# Side-chain swaps in a minibinder against an ArsR-type domain

The target is an HTH arsR-type domain-containing protein from Chloroflexota.

Target sequence: MSSPIIKLSELLTCMSQPARIQILLGIGTQEACVCHLEAALGMSQASISQHLMILRKSNLVVTRRDGRHIFYSLGKPALLDVYKLVAITYGIDLNGLENLTFTPIPDCPCPQCNIEADQK

Starting binder sequence: NELERFVSELAAFEEEEFREFRRLARELVRSGGRDRRVLREIRRVAERVLEPTMWVAFYRIEDLADAQ

Here is the predicted structure of the unmutated complex.
Amino acid sequence: MSSPIIKLSELLTCMSQPARIQILLGIGTQEACVCHLEAALGMSQASISQHLMILRKSNLVVTRRDGRHIFYSLGKPALLDVYKLVAITYGIDLNGLENLTFTPIPDCPCPQCNIEADQK
Amino acid sequence: NELERFVSELAAFEEEEFREFRRLARELVRSGGRDRRVLREIRRVAERVLEPTMWVAFYRIEDLADAQ
């Protein structure tokens, strides 16, 4: 049986990779497609997809399929409190890095961003 | 070219379920993205493997191949 320390370590290790931190914070409390994350984070689609697969297999994100698109959301949004507590404790400013899916991104081809002309 | 770059980045997907997908994607690159038979085979692999990331990758490959 793996120890609780090993299980915790594996989870924290998965969560600690800089690109995965950016992805989880960027998704926040909403859902995002890969194209939106690519535009919002400036990461390649292949890189984001690789990290999302790792995150999904670790149960940190879940998926919803809509036609050609897969939308990712956090399985347990309370996970973000871990990042926020560490950031607050050590004076790290996360402003501008969270919930990037609320804002439509210019040049993002996904239907979610194209629908954004839809307002706001 | 963007197709070649994207397919080369898929090499980082070392998982066994991606092995056939990566092999076919590299074959498509060697044809300049024009071999529609290979593209159809990539689609079949993506449909058989229930990994959402592979489906997203297939549609990106299809779009890039069409843009060639």

All structures and binding outcomes here are computed predictions rather than measurements.

## A to M at position 12 and A to V at position 46

The first variant comes out ahead of the starting design in the prediction and becomes the incumbent. Binder A12, in helix 1, forms a backbone hydrogen bond to target Q50, whereas the longer methionine lies against target A46 and S47. Binder position 46, in helix 3, makes no lasting target contact as either residue. Methionine is therefore the likelier contributor, although the swaps are not separated.

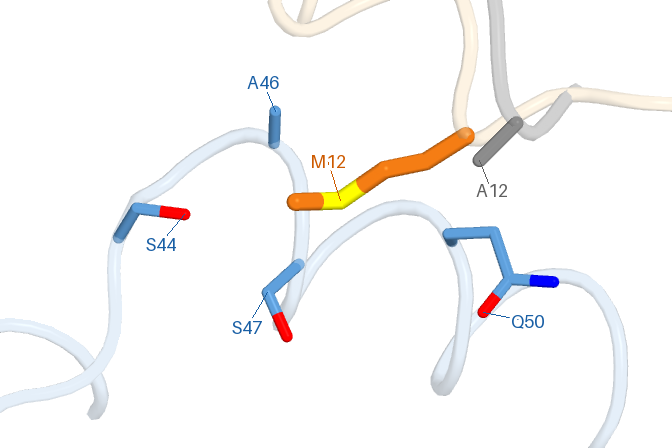
A to M at binder position 12 near target S44, A46, S47 and Q50, with the old side chain gray, the new one orange and target residues blue. Here and below, any dashes link polar atoms that lie close in one sampled model; the text counts only contacts that most of the models share.

## F to V at position 18

This swap is predicted to be severely damaging. In the incumbent, F18 of helix 2 rests against target M53, a favorable pairing of aromatic ring and thioether. The variant has no reliable bound arrangement, perhaps because valine is too short to reach the methionine.

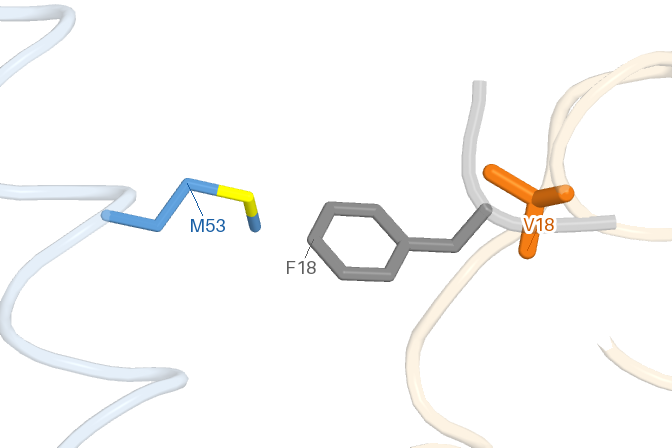
F to V at binder position 18, overlaid on the incumbent's pose beside target M53.

## E to Q at position 9 and Y to R at position 59

The variant falls far behind in the prediction and cannot be placed on the target with confidence. Binder E9 only grazes target S44 and A46, while Y59, in helix 4, hydrogen-bonds to target R65 and lies against R68. An arginine beside those arginines could be repelled, but the swap at position 9 may also contribute.

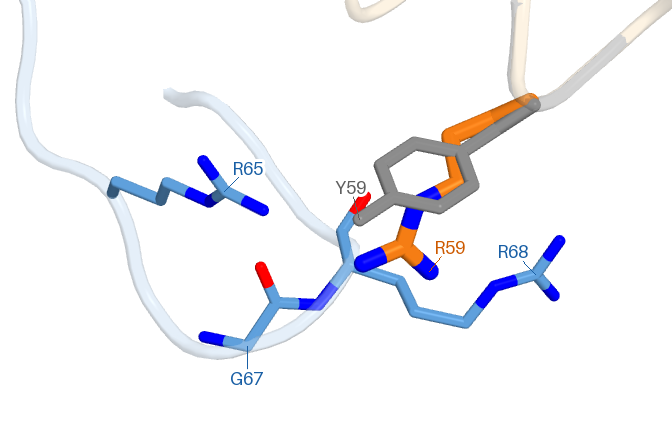
Y to R at binder position 59, overlaid on the incumbent's pose near target R65, G67 and R68.

## F to A at position 13

The prediction puts this variant well behind the incumbent. F13, in the loop after helix 1, covers target S49, Q50 and M53. Alanine's methyl group presumably leaves that surface exposed, and no dependable complex emerges.

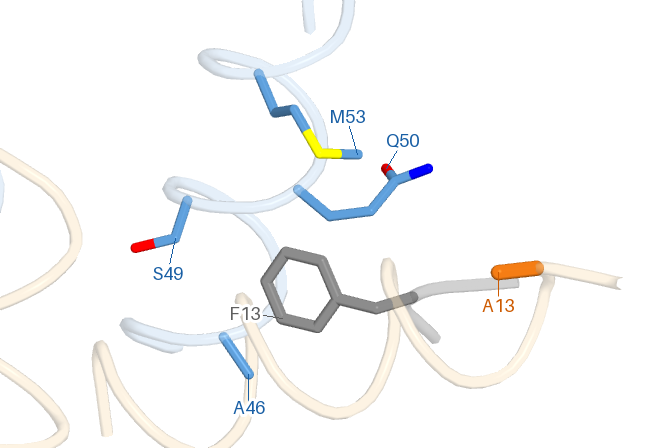
F to A at binder position 13, overlaid on the incumbent's pose near target A46, S49, Q50 and M53.

## M to F at position 12 and Y to F at position 59

Together these swaps are predicted to be tolerated, with no clear gain, so the incumbent stays. Binder F12 leans on target Q50 instead of A46 and S47. Binder F59 still meets target R68 but lacks the hydroxyl that bonded to R65. Contacts from binder E15 to target M53 and from binder P52 to target I70 also lapse. The hydroxyl seems dispensable, unless one swap compensates for the other.

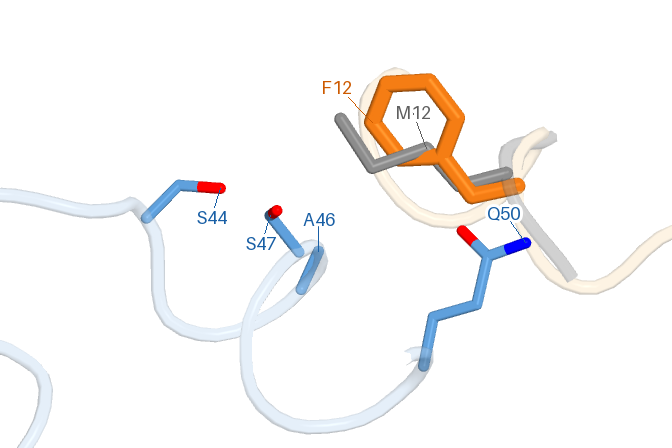
M to F at binder position 12 near target S44, A46, S47 and Q50.

## E to K at position 15 and P to M at position 52

Heavy damage is predicted for this pair, which yields no trustworthy complex. Binder E15, a loop residue, touches target M53, and P52, at the start of helix 4, nestles against target R56, T63 and I70. Lysine brings positive charge toward a basic surface, and methionine replaces a compact, rigid ring. Either could be responsible.

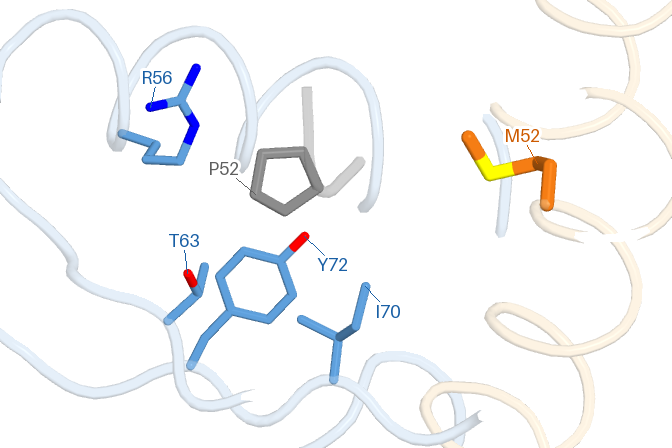
P to M at binder position 52, overlaid on the incumbent's pose near target R56, T63, I70 and Y72.

## A to L at position 57

This variant comes out far ahead in the prediction and is the new incumbent. Binder A57, in helix 4, has no persistent target contact, and leucine only brushes target S49. Binder M12 gains a backbone hydrogen bond to target Q50, while binder E15, P52 and T53 lose contacts with target M53, I70 and Y72, respectively. These changes do not explain so large a gain; leucine may instead steady the binder's own fold.

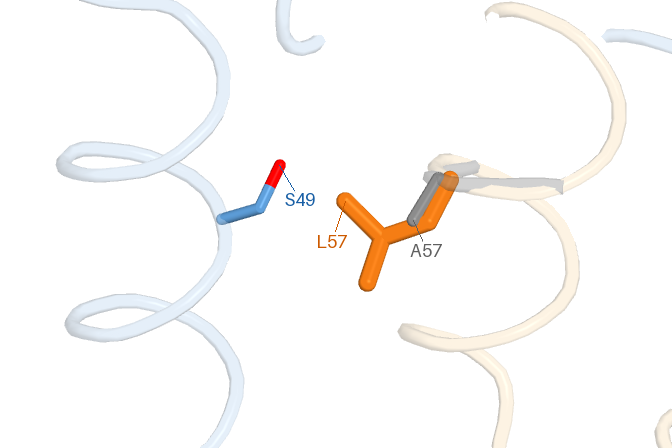
A to L at binder position 57 beside target S49.

## V to H at position 56

The swap is predicted to be damaging. Binder V56, in helix 4, sits against the hydrophobic target residues V34 and I70. Histidine keeps V34 and hydrogen-bonds to target Q45, but gives up I70, and binder R60 loses its packing against Q45. Although binder E15 regains target M53 and binder R43 no longer lies near the like-charged target R65, the polar ring appears a poor substitute for nonpolar packing.

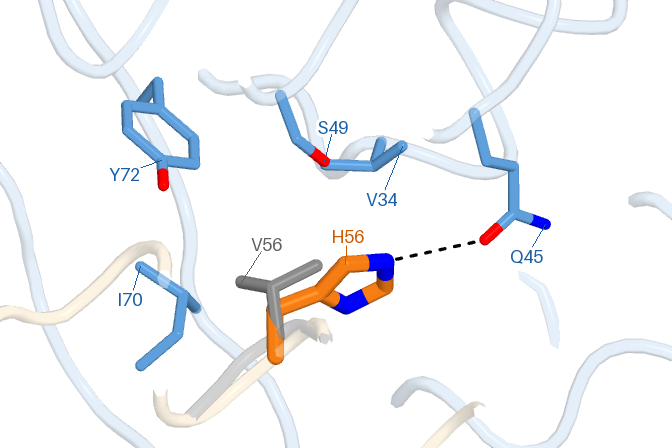
V to H at binder position 56 near target V34, Q45, S49, I70 and Y72.

## F to W at position 6

Tryptophan leaves the design far behind in the prediction, without a convincing bound position. F6, in helix 1, rests on target A46. The larger indole may not fit there, or may disturb the binder's own packing.

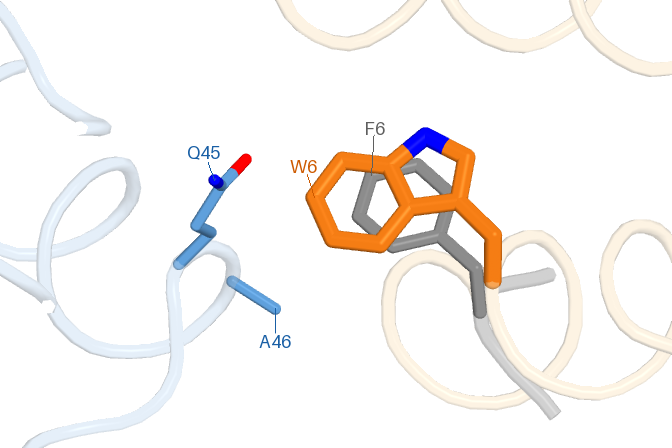
F to W at binder position 6 near target Q45 and A46.

## T to Y at position 53

This swap is predicted to be strongly damaging. Binder T53, early in helix 4, fits against target S49 and M53. With tyrosine the complex becomes uncertain, suggesting that a bulky, rigid ring crowds the site.

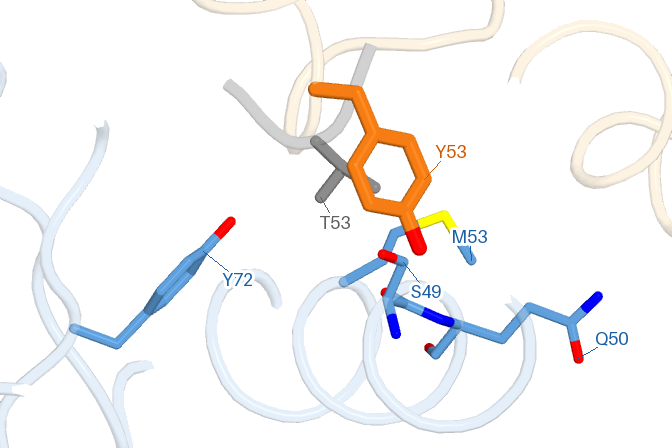
T to Y at binder position 53 near target S49, Q50, M53 and Y72.

## T to E at position 53

Glutamate is predicted to be advantageous, and the variant takes over as incumbent. Binder E53 leaves target S49 but still packs against M53, adding a salt bridge to R56 and both packing and a hydrogen bond with Y72. Nearby, binder E51 trades its contact with target M53 for a salt bridge to K57, binder P52 recovers target I70, and binder R43 is no longer close to target R65. A slender, flexible acid can apparently reach polar partners without the crowding inferred for tyrosine.

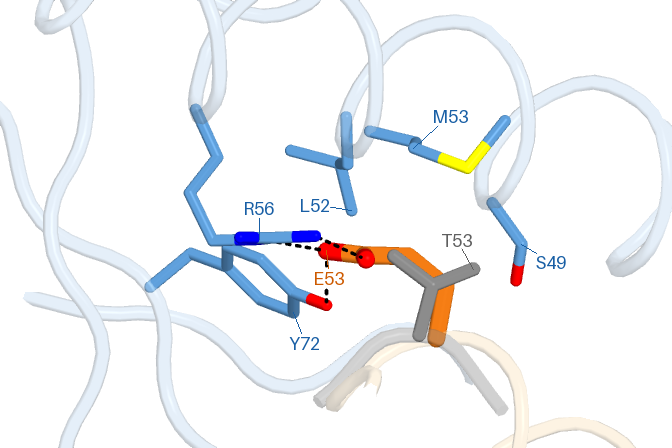
T to E at binder position 53 near target S49, L52, M53, R56 and Y72.

## M to G at position 12 and E to T at position 53

This variant trails the incumbent by a wide margin in the prediction. Binder G12 retains the backbone hydrogen bond to target Q50 but none of methionine's packing against A46, S47 and Q50. Binder T53 touches only target T63, forfeiting M53, R56 and Y72, and the links from binder E51 to target K57 and binder P52 to target I70 disappear. Reversing the glutamate swap probably explains part of the loss, and glycine may add to it.

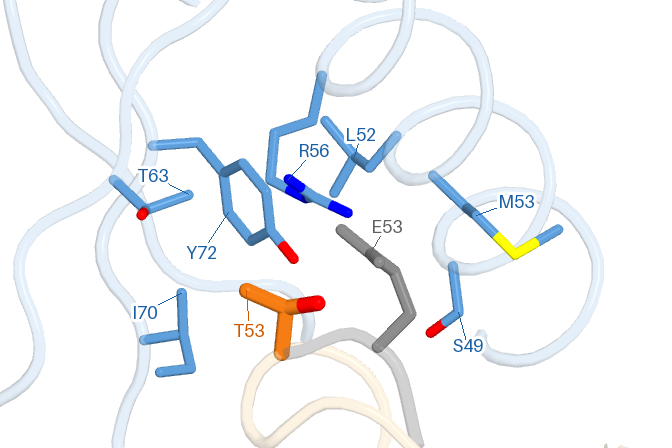
E to T at binder position 53 near target S49, L52, M53, R56, T63, I70 and Y72.

## M to P at position 12

Proline comes out behind in the prediction. The backbone hydrogen bond to target Q50 survives, but the packing against A46, S47 and Q50 goes, as does the contact of binder E9 with target A46. New contacts from binder F6 and V56 to target Q45, and a salt bridge from binder R60 to target E38, do not compensate. Side-chain coverage seems to matter here, though proline may also distort helix 1.

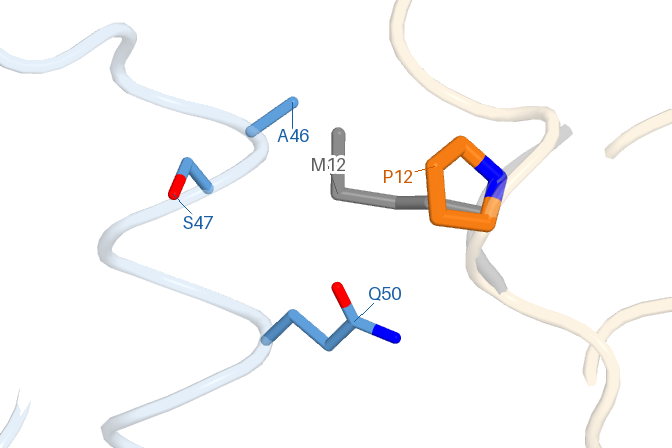
M to P at binder position 12 near target A46, S47 and Q50.

## M to A at position 12 and P to D at position 52

The combination is predicted to be damaging. Binder A12 keeps only the backbone bond to target Q50, and binder E9 again loses target A46. Binder D52 looks well matched, forming salt bridges with target R56 and R65 and a hydrogen bond to T63 while packing against T63 and I70. Binder E53 also gains target L52. The lost methionine packing may outweigh these additions, or proline's rigidity may be missed.

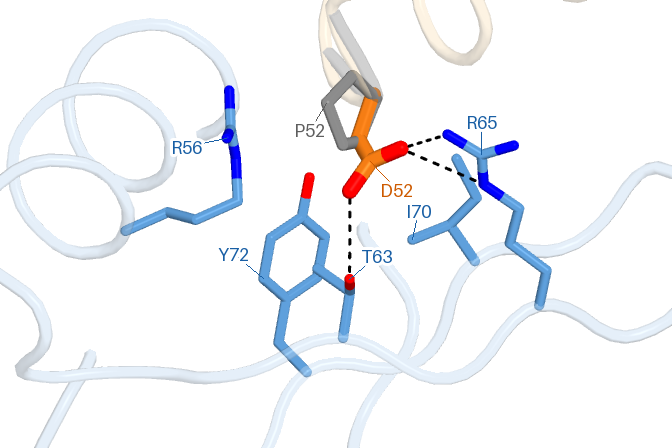
P to D at binder position 52 near target R56, T63, R65, I70 and Y72.

## F to M at position 18 and E to P at position 51

The prediction places this variant far behind, with no well-defined complex. The swaps remove the binder ring that meets target M53 and the loop carboxylate that pairs with target R56 and K57. Proline also constrains the approach to helix 4. The separate costs cannot be resolved.

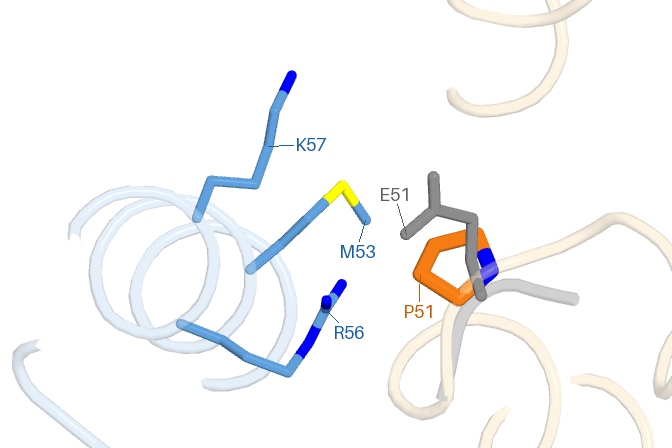
E to P at binder position 51 near target M53, R56 and K57.

## F to Q at position 13 and D to Q at position 63

These swaps are predicted to be very damaging. Binder Q13 hydrogen-bonds to the backbone of target A46 and touches Q50, but abandons S49 and M53. Binder Q63, in helix 4, loses aspartate's salt bridge to target R68. Binder E9 and M12 also lose target A46, and M12 loses S47, while binder E53 gains target L52. The result fits the earlier evidence for a ring at position 13, though the missing charge may share the blame.

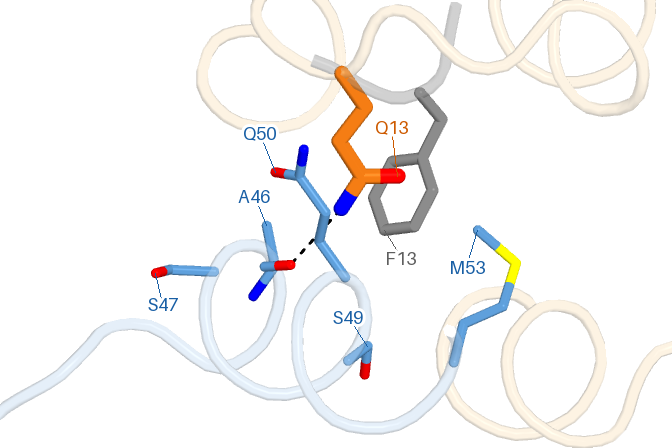
F to Q at binder position 13 near target A46, S47, S49, Q50 and M53.

## P to E at position 52 and E to R at position 62

This variant comes out far behind in the prediction, and its placement is unreliable. Glutamate removes the proline that fits against target R56, T63 and I70. In helix 4, arginine turns binder E62's salt bridge with target R68 into a likely repulsion. Neither effect is isolated.

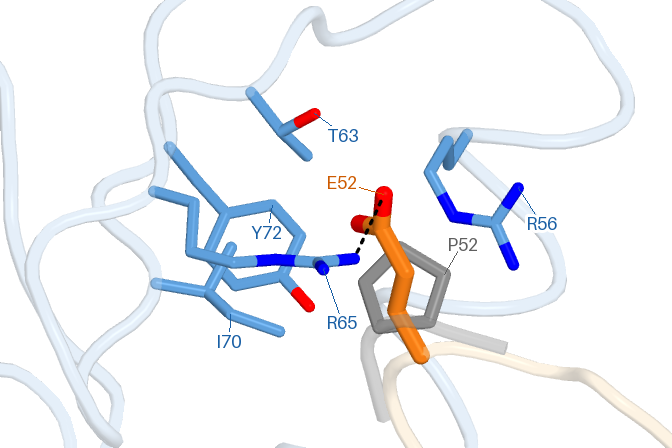
P to E at binder position 52 near target R56, T63, R65, I70 and Y72.

## The resulting design

The best design carries A to M at position 12, A to V at position 46, T to E at position 53 and A to L at position 57. It comes out far ahead of the start in the prediction, with a confidently modelled interface.

Final binder sequence: NELERFVSELAMFEEEEFREFRRLARELVRSGGRDRRVLREIRRVVERVLEPEMWVLFYRIEDLADAQ

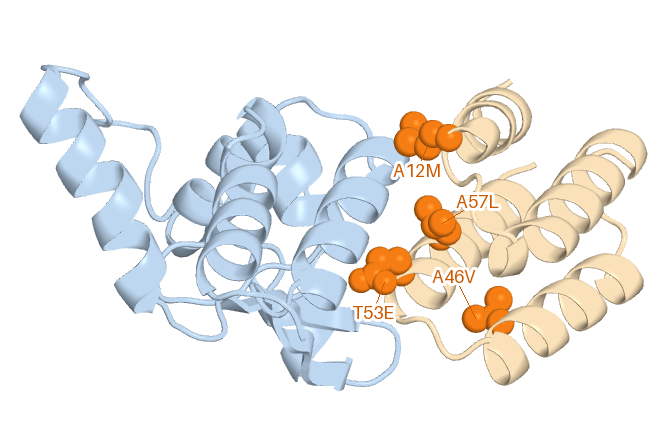
The final complex, with the target pale blue, the binder pale orange and side chains that differ from the start as orange spheres.

## What this target wants from a binder

The predictions favor nonpolar coverage of the target helix running from A46 to M53, supplied by phenylalanines at binder positions 6, 13 and 18 and a large side chain such as methionine at 12. In helix 4, they favor valine at 56 against target V34 and I70, and leucine at 57, whose benefit may be indirect. Proline at 52 and an aromatic ring at 59 are worth keeping, although their replacements appear only in paired swaps.

Around this packing, the modelled interface matches the target's basic residues with binder acids: E17 with K57, E51 with R56 and K57, E53 with R56, and E62 and D63 with R68. Of these, only E53 is supported by a swap made alone.

The predictions discourage shrinking binder positions 13 and 18, placing bulkier rings at 6 or 53, and introducing histidine at 56 or proline at 12. More tentatively, they argue against small residues at 12 and against positive charge facing the target's arginines.